User: What is the target, and where does the antibody sit?

Target: MQYDWKKYEDKLKALREFLEKADALSPEVEAKLYLPGEEGAEKDAKVPYILLCYYTKENVCHKRKIELFEYYLQEDLKDLISKITSMAEEFAMEIEHSEYGGG

Starting Fv: VH: QVQLVESGGGVVQPGRSLRLSCAASGFTFSKYSMHWVRQAPGKGLEWVAIILNREGKKYYADSVKGRFTISRDNSKNTLHLQMNSLRAEDTAIYYCARPIEGKSGPQSLHVLDVWGQGTTVTVSS VL: QSVLTQPPSVSEAPRQRVTISCSGSSSNIGIGGVNWYQQFPGKAPKLLIYYNNKRPSGVSDRFSGSKSGTSASLAISGLQSEDEAYYYCAARGSGGVPVVFGGGTKLTVL

Folding the sequences together gives this model.
Amino acid sequence: MQYDWKKYEDKLKALREFLEKADALSPEVEAKLYLPGEEGAEKDAKVPYILLCYYTKENVCHKRKIELFEYYLQEDLKDLISKITSMAEEFAMEIEHSEYGGG
Amino acid sequence: QVQLVESGGGVVQPGRSLRLSCAASGFTFSKYSMHWVRQAPGKGLEWVAIILNREGKKYYADSVKGRFTISRDNSKNTLHLQMNSLRAEDTAIYYCARPIEGKSGPQSLHVLDVWGQGTTVTVSS
Amino acid sequence: QSVLTQPPSVSEAPRQRVTISCSGSSSNIGIGGVNWYQQFPGKAPKLLIYYNNKRPSGVSDRFSGSKSGTSASLAISGLQSEDEAYYYCAARGSGGVPVVFGGGTKLTVL
């Protein structure tokens, strides 16, 4: 659902700064924050989103999009970061399970 | 046939520098992320650093951050570890290691399927 | 002080079965796989088990692994003197740390 995401500009800036840290997430997974209308964002994006990439050895990634609906941005930044970190770990587990566990 | 061979170890005084090398053969080196793992005398395994196969991204253990630099030269199939400001607690055998590859291409960076024989670094007065 | 806890040593008679435990947390073993490495004195570690119970080519089926919740076990059946070595469990780490190791277990064959 679309909302006035610009109300959360400071929190989105802090989130972006966190995601750019080398030790933010596991090295297998990268995350990048995109804002609607920003260069490189999906042209029809309505809300901010995080794109997760789990990279293969040919430098190609499995992708997952996390749309940041308003309830995410209403949370304390620390809790939001914890949720994003957990979602990235679950995503990595899903990819690895498909390769080794699910047969 | 897949092989990793470390070199560059030695005895150095605290505060000095040392550069380790790891020669890779038998696989497409540029497609793999690569680790350094060390083992102090009589102790367990400790992860030190990783350099990814993409964009040269590098990650370090807190104990070495700011002092060690991992690097790679894909044209020569070599991995390096520049160790500055060495301390007595850096004394260890240093191994390079390669992650396992999944059947669809993902590398599980925590599963190390190929190891070198190691090179010994001793930091002593 | 390892994130993954292993007993410092285990021992057992030849031809018997021994198990080595590895205790972790919901953030490593609980959601990911556990791996096991064998290390003889003076030699490099060797991958023995990955993703809980999978054996690389060339590893004897006397070695088996299992996981339950936040704990894992390596079992060695038909114990031989050549199995005398150090055994390390490992799992994915957190943040920018891709792998964490247990403290290692020395196996003595009596």
């Amino acid at each position: 659902m679309q909302y006035d995401w610009k109300k959360y500009e400071d929190k989105l800036k802090a989130l972006r700064e966190f995601l750019e840290k080398a030790d933010a997430l596991s090295p297998e997974v990268e995350a990048k924050l995109y804002l609607p209308g920003e260069e490189g964002a999906e042209k029809d994006a309505k809300v901010p989103y995080i794109l997760l990439c789990y990279y293969t050895k040919e430098n190609v990634c499995h992708k997952r999009k996390i749309e940041l609906f308003e309830y995410y941005l209403q949370e304390d930044l620390k809790d939001l970061i914890s949720k994003i970190t957990s979602m990235a770990e679950e995503f990595a587990m899903e990819i690895e399970h498909s390769e080794y566990g699910g047969g | 046939q897949v092989q990793l061979v470390e070199s560059g170890g030695g005895v150095v005084q605290p505060g000095r520098s040392l550069r380790l090398s790891c020669a890779a053969s038998g696989f497409t080196f540029s497609k793999y992320s690569m680790h350094w793992v060390r083992q102090a005398p009589g102790k367990g395994l400790e992860w030190v650093a990783i350099i990814l196969n993409r964009e040269g991204k590098k990650y370090y253990a807190d104990s070495v951050k700011g002092r060690f630099t991992i690097s790679r030269d894909n044209s020569k199939n070599t991995l390096h570890l520049q160790m500055n400001s060495l301390r007595a607690e850096d004394t260890a055998i240093y191994y390079c290691a390669r992650p396992i590859e999944g059947k669809s291409g993902p590398q599980s960076l925590h599963v190390l399927d190929v190891w070198g024989q190691g090179t010994t670094v001793t930091v002593s007065s | 002080q390892s994130v993954l806890t292993q007993p410092p040593s285990v021992s057992e008679a030849p031809r018997q079965r021994v198990t080595i435990s590895c205790s972790g947390s919901s953030s490593n073993i609980g959601i990911g796989g556990v791996n096991w490495y064998q290390q003889f004195p003076g030699k490099a570690p060797k991958l023995l088990i990955y993703y809980n119970n999978k054996r690389p080519s060339g590893v004897s089926d006397r070695f088996s692994g299992s996981k339950s919740g936040t704990s894992a076990s390596l079992a060695i059946s038909g114990l031989q003197s050549e199995d005398e070595a150090y055994y390390y469990c490992a799992a994915r780490g957190s943040g920018g740390v891709p792998v964490v190791f247990g403290g290692g277990t020395k196996l003595t064959v009596l």

Model: It is dephospho-CoA kinase from Aquificaceae. The glutamate-rich site spans a helix including Glu89 to Tyr100, and strands and loops around Asp23 to Glu30 and Tyr54 to Asn59. All structures and outcomes here are computed predictions about the interface, not measurements. Numbering is sequential along each chain; antibody residues are marked heavy or light, and unmarked residues are the target's.

User: What does heavy E55R + P106S with light Y51W + G96P do? Heavy Glu55 lies near Glu30, and heavy Pro106 against Tyr54, Thr56, Ile95 and Glu99. Light Tyr51 contacts Glu96 and Tyr100; light Gly96 bonds backbone to backbone with Asp23.

Model: Predicted affinity rises, making this variant the reference. Heavy Arg55 turns repulsion into a salt bridge with Glu30, and heavy Ser106 hydrogen-bonds to Glu99 and Tyr100. Light Trp51 covers Met93, Glu96, His97 and Gly101, while light Pro96 rests on Asp23. Charge matching and broader packing plausibly both help.

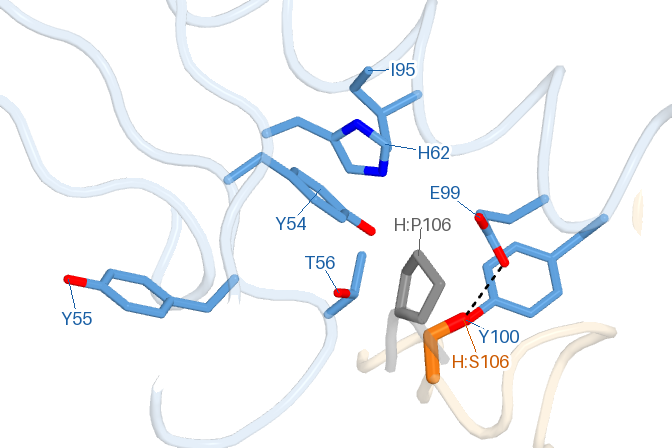
Heavy P106S near Thr56, Glu99 and Tyr100, with the old side chain gray, the new orange and target residues blue. Each close-up shows one of several predicted models, with close polar atoms joined by dashes; only those that persist from model to model count as bonds in the text.

User: And heavy L109P with light Y50E + G95N? Heavy Leu109 rests on Pro27 and Glu28, light Tyr50 grazes Tyr100, and light Gly95 skims Leu25 to Pro27.

Model: Predicted affinity falls sharply. Light Asn95 hydrogen-bonds to Ser26 and Glu89, but heavy Pro109 loses Pro27 and light Glu50 has no steady partner. Lost packing and extra negative charge may outweigh the gains.

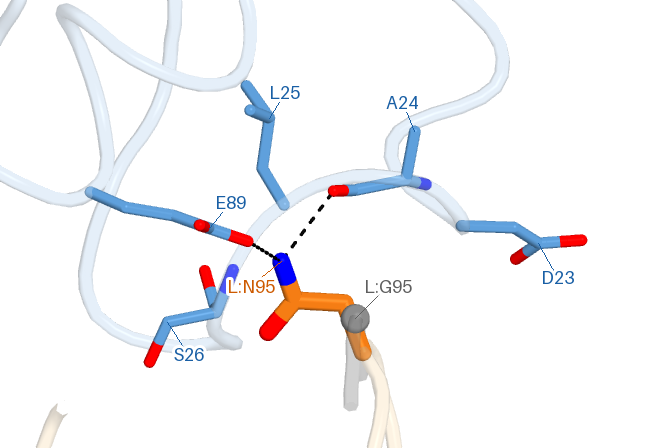
Light G95N near Leu25, Ser26 and Glu89.

User: What about light G30N + G32F + S94R? Only light Gly32 touches the target, brushing Met93.

Model: The predicted fall is steep, and no reliable pose emerges. Replacing glycines could strain the loop, but no contacts are available to test that.

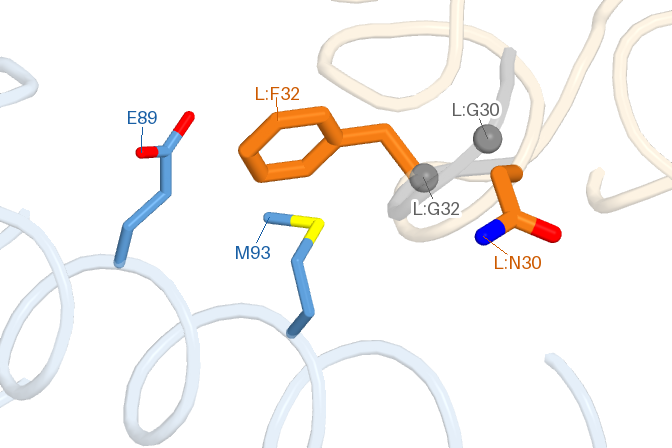
Light G32F + G30N overlaid on the reference pose, near Glu89 and Met93.

User: Heavy R55K + S104V + S106D? Heavy Arg55 pairs with Glu30, heavy Ser104 bonds to Lys57 and Glu99, and heavy Ser106 to Glu99 and Tyr100.

Model: Predicted affinity falls a long way, with the binding mode uncertain. Valine lacks serine's hydroxyl and aspartate could repel Glu99, so either may contribute.

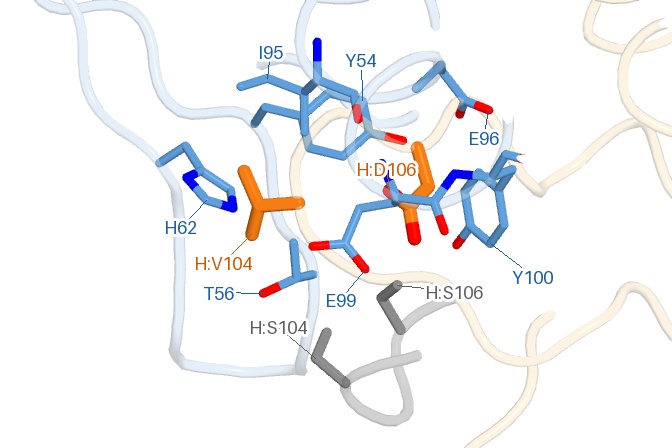
Heavy S104V + S106D overlaid on the reference pose, near Glu99 and Tyr100.

User: How does heavy I100P with light G32F fare? The old residues just reach Tyr100 and Met93, respectively.

Model: It brings a large fall in predicted affinity. The antibody cannot be placed with confidence, so the cause stays open.

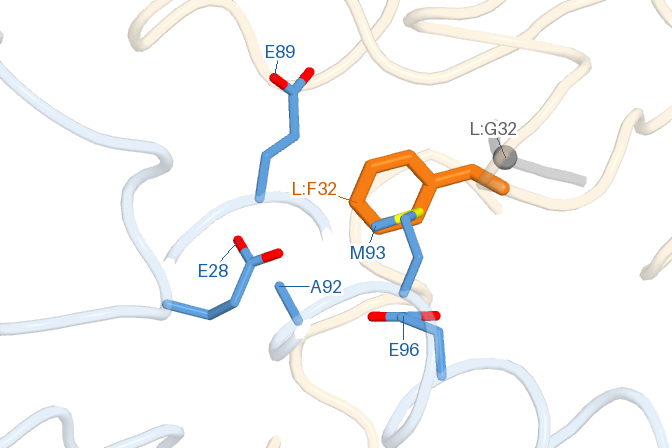
Light G32F overlaid on the reference pose, near Glu89, Met93 and Glu96.

User: And heavy Q107T with light S94R? Heavy Gln107 bonds to Tyr100 through its backbone; light Ser94 has no steady contact.

Model: Predicted affinity rises, and this becomes the reference. Heavy Thr107 keeps the backbone bond and light Arg94 finds no steady partner, so contacts explain little. Positive charge may suit the acidic surface from a distance.

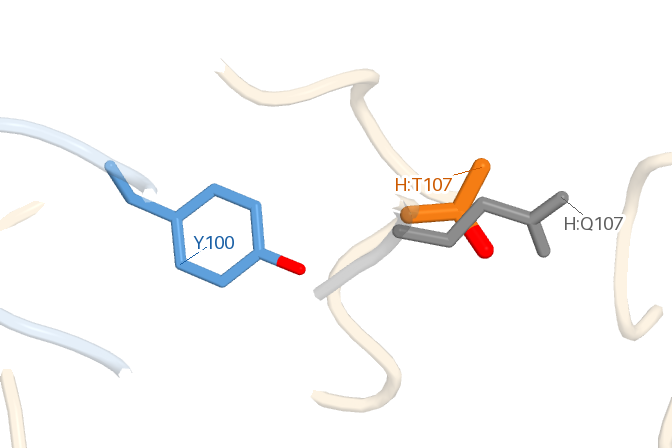
Heavy Q107T beside Tyr100.

User: What about heavy G56S with light G32F? Heavy Gly56 has no steady contact, and light Gly32 brushes Met93.

Model: The reference moves to this variant, as predicted affinity rises. Heavy Ser56 stays clear of the target, while light Phe32 lies across Glu89, Ala92, Met93 and Glu96. That packing likely helps, though its presence in earlier losing variants suggests it depends on the accompanying substitutions.

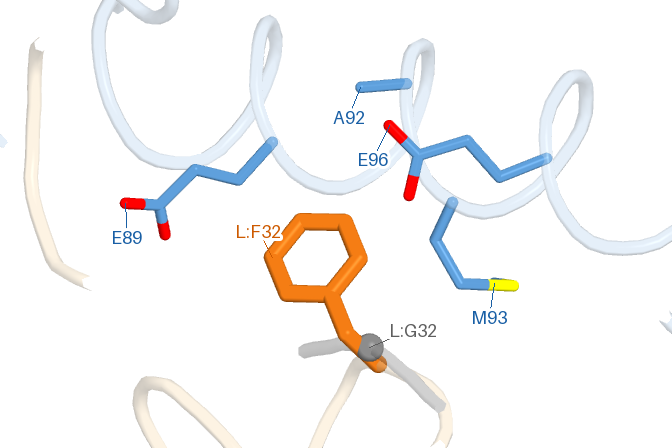
Light G32F with Glu89, Ala92, Met93 and Glu96.

User: Light W51Y + R94F + P96S? Light Trp51 now covers Glu96, His97, Tyr100 and Gly101, light Arg94 lacks a partner, and light Pro96 meets Asp23.

Model: Predicted affinity falls markedly. Light Tyr51 loses Glu96 and His97, light Phe94 gains nothing, and light Ser96 still meets Asp23. The smaller ring and lost charge are both suspects.

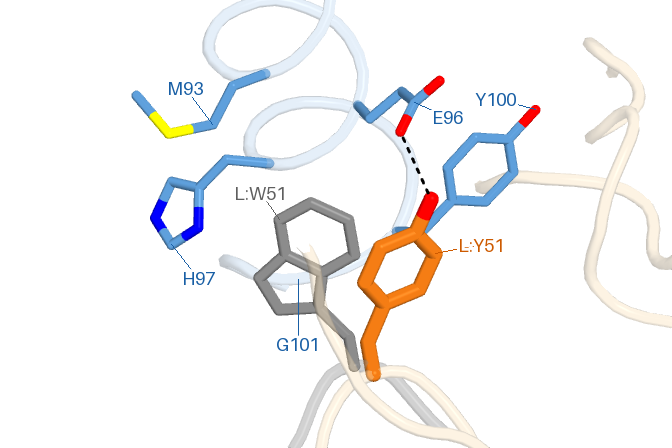
Light W51Y near Glu96, His97, Tyr100 and Gly101.

User: And heavy N53S + R54Y with light W51Y + R94W? Heavy Asn53 grazes Glu58, and heavy Arg54 pairs with Glu30 and touches Tyr55 and Glu58. Light Trp51 covers the helix end; light Arg94 remains unpaired.

Model: A large predicted fall follows. Heavy Tyr54 contacts Tyr55, Lys57 and Glu58 but cannot form the salt bridge, and light Tyr51 keeps only Tyr100. Heavy Ser53 and light Trp94 add nothing. Reduced helix coverage and positive charge probably hurt.

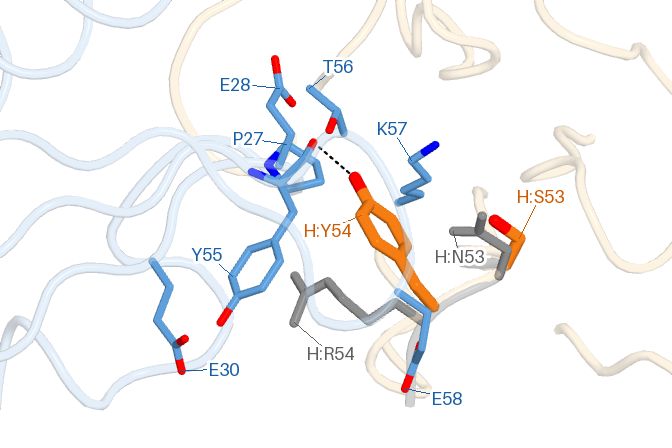
Heavy R54Y + N53S near Glu30, Tyr55, Lys57 and Glu58.

User: What does light Y50V + W51T do? Light Tyr50 skims Tyr100, and light Trp51 spans Glu96, His97, Tyr100 and Gly101.

Model: Predicted affinity falls heavily. Light Val50 still skims Tyr100, but light Thr51 reaches only Gly101. Every variant shrinking this tryptophan loses, suggesting its breadth matters, although none changes it alone.

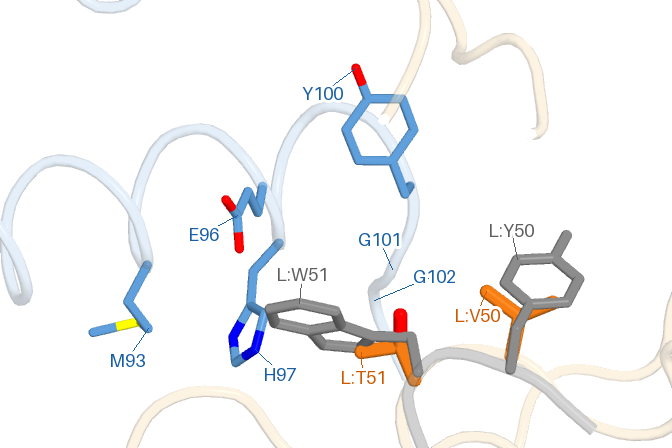
Light W51T + Y50V near His97, Tyr100 and Gly101.

User: Heavy I100P + S106A with light I29F? Heavy Ile100 grazes Tyr100, heavy Ser106 touches Thr56 and bonds to Glu99 and Tyr100, and light Ile29 has no steady contact.

Model: Predicted affinity rises, giving a new reference. Heavy Pro100 settles against Tyr100, and heavy Ala106 rests on Glu99 with a backbone bond to Tyr100. Light Phe29 stays off the target. Heavy Arg54 trades Glu30 for backbone bonds to Tyr55 and Thr56. The loop may fit more snugly; evidently the proline is tolerated here and the serine hydroxyl is dispensable.

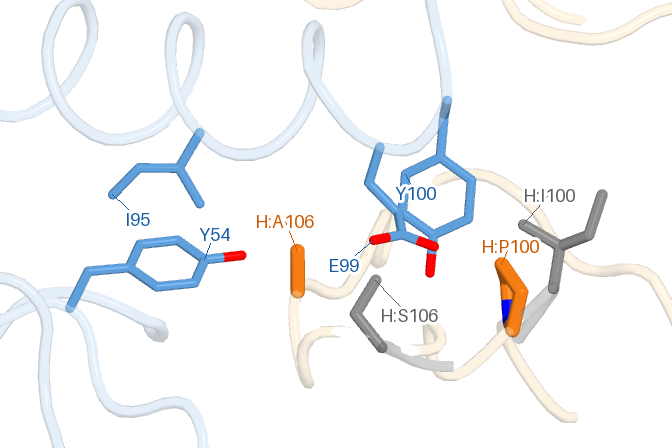
Heavy S106A + I100P near Glu99 and Tyr100, with the old binder overlaid on the new pose.

User: What about heavy S104M + S108R with light F32Y + R94T? Heavy Ser104 bonds to Glu99, heavy Ser108 touches Tyr100, and light Phe32 lines the helix. Light Arg94 now engages Ser86 and Glu89.

Model: Predicted affinity falls greatly, without a trustworthy pose. Crowding where the serines sat, or losing the Glu89 salt bridge, could be responsible.

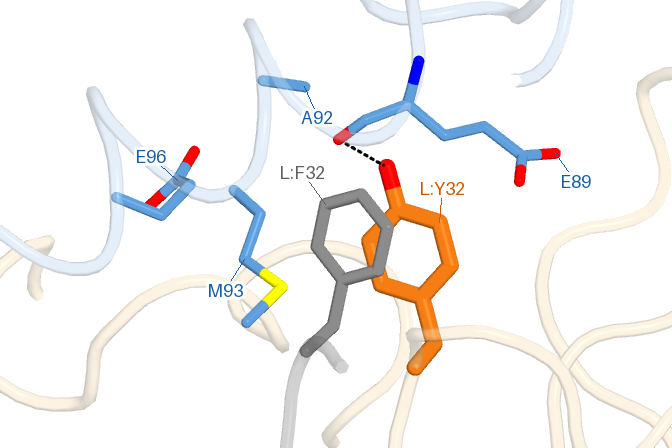
Light F32Y with Glu89, Ala92, Met93 and Glu96.

User: And heavy R54L with light R92Y + P96T? Heavy Arg54 holds Tyr55 to Lys57, light Arg92 pairs with Glu28 and Glu96, and light Pro96 touches Asp23.

Model: The fall in predicted affinity is large, and the pose is unresolved. Removing arginines plausibly sacrifices hydrogen bonds and charge pairing.

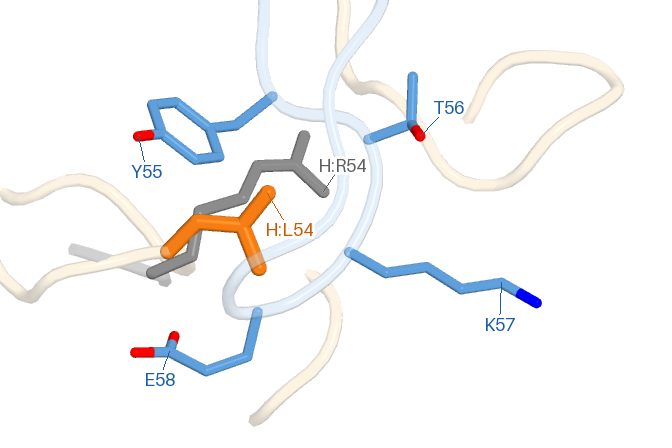
Heavy R54L near Tyr55, Thr56, Lys57 and Glu58.

User: Light F32L + G93H + P96M + P98L? Light Phe32 covers Glu89, Ala92, Met93 and Glu96, and light Pro96 meets Asp23. Light Gly93 and light Pro98 graze Glu89 and Pro27, respectively.

Model: No dependable pose appears, and predicted affinity falls far. Replacing glycine and prolines may reshape light CDR3, while leucine may cover less helix.

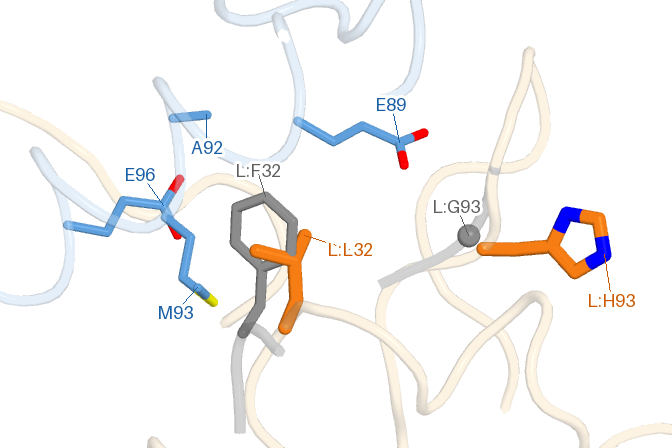
Light F32L + G93H near Glu89, Ala92, Met93 and Glu96.

User: How about heavy G105P with light Y50W? Heavy Gly105 brushes Tyr55 and Thr56, and light Tyr50 brushes Tyr100.

Model: Predicted affinity falls substantially. Heavy Pro105 contacts Tyr54, Thr56 and Tyr100, while light Trp50 only grazes Gly103. The pose shifts and heavy Arg54 loses its bonds to Tyr55 and Thr56, suggesting the added bulk displaces the antibody.

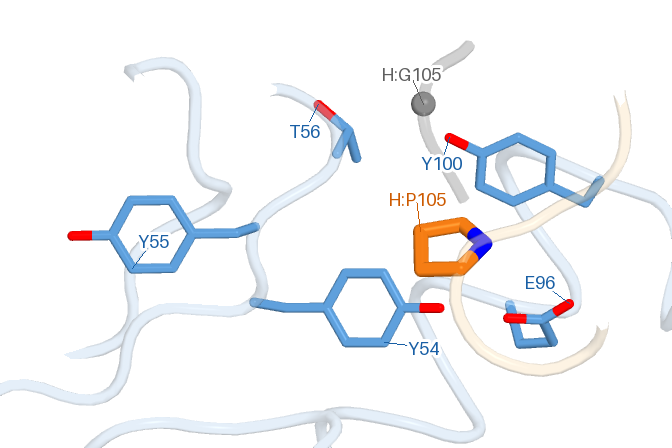
Heavy G105P near Tyr54, Thr56 and Tyr100, with the old binder overlaid on the new pose.

User: Which design is best overall?

Model: The reference carrying heavy E55R + G56S + I100P + P106A + Q107T and light I29F + G32F + Y51W + S94R + G96P. Its predicted affinity is far above the start's, with a confidently modelled interface.

Final Fv: VH: QVQLVESGGGVVQPGRSLRLSCAASGFTFSKYSMHWVRQAPGKGLEWVAIILNRRSKKYYADSVKGRFTISRDNSKNTLHLQMNSLRAEDTAIYYCARPPEGKSGATSLHVLDVWGQGTTVTVSS VL: QSVLTQPPSVSEAPRQRVTISCSGSSSNFGIFGVNWYQQFPGKAPKLLIYWNNKRPSGVSDRFSGSKSGTSASLAISGLQSEDEAYYYCAARGRGPVPVVFGGGTKLTVL

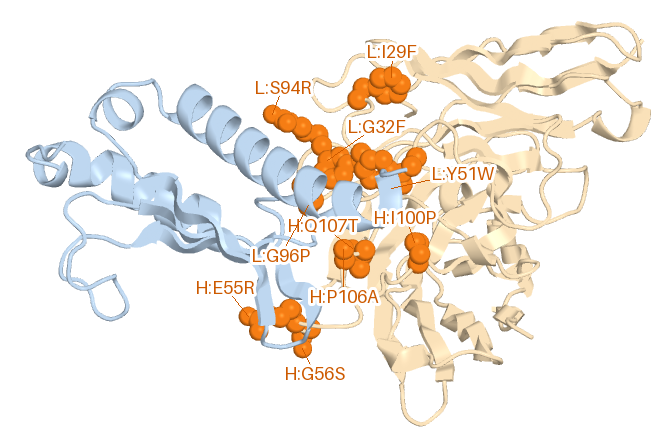
The final complex, target pale blue and binder pale orange, with side chains that differ from the start as orange spheres.

User: What does this target want from a binder?

Model: The predictions favor positive charge facing its acidic residues: heavy Arg55 and heavy Lys57 at Glu30, light Arg92 at Glu28 and Glu96, and light Arg94 at Glu89. Heavy Arg54 adds hydrogen bonds to the backbone of Tyr55 and Thr56.

They also favor broad aromatics along the helix, light Phe32 over Met93 and light Trp51 over His97 and Tyr100. Around Glu99 and Tyr100, heavy CDR3 does best with compact residues: heavy Pro100, Ser104, Gly105, Ala106 and Ser108.

They argue against adding acidic side chains, removing those arginines, shrinking the aromatics or crowding heavy CDR3. Since every variant combines substitutions, each individual preference remains an inference.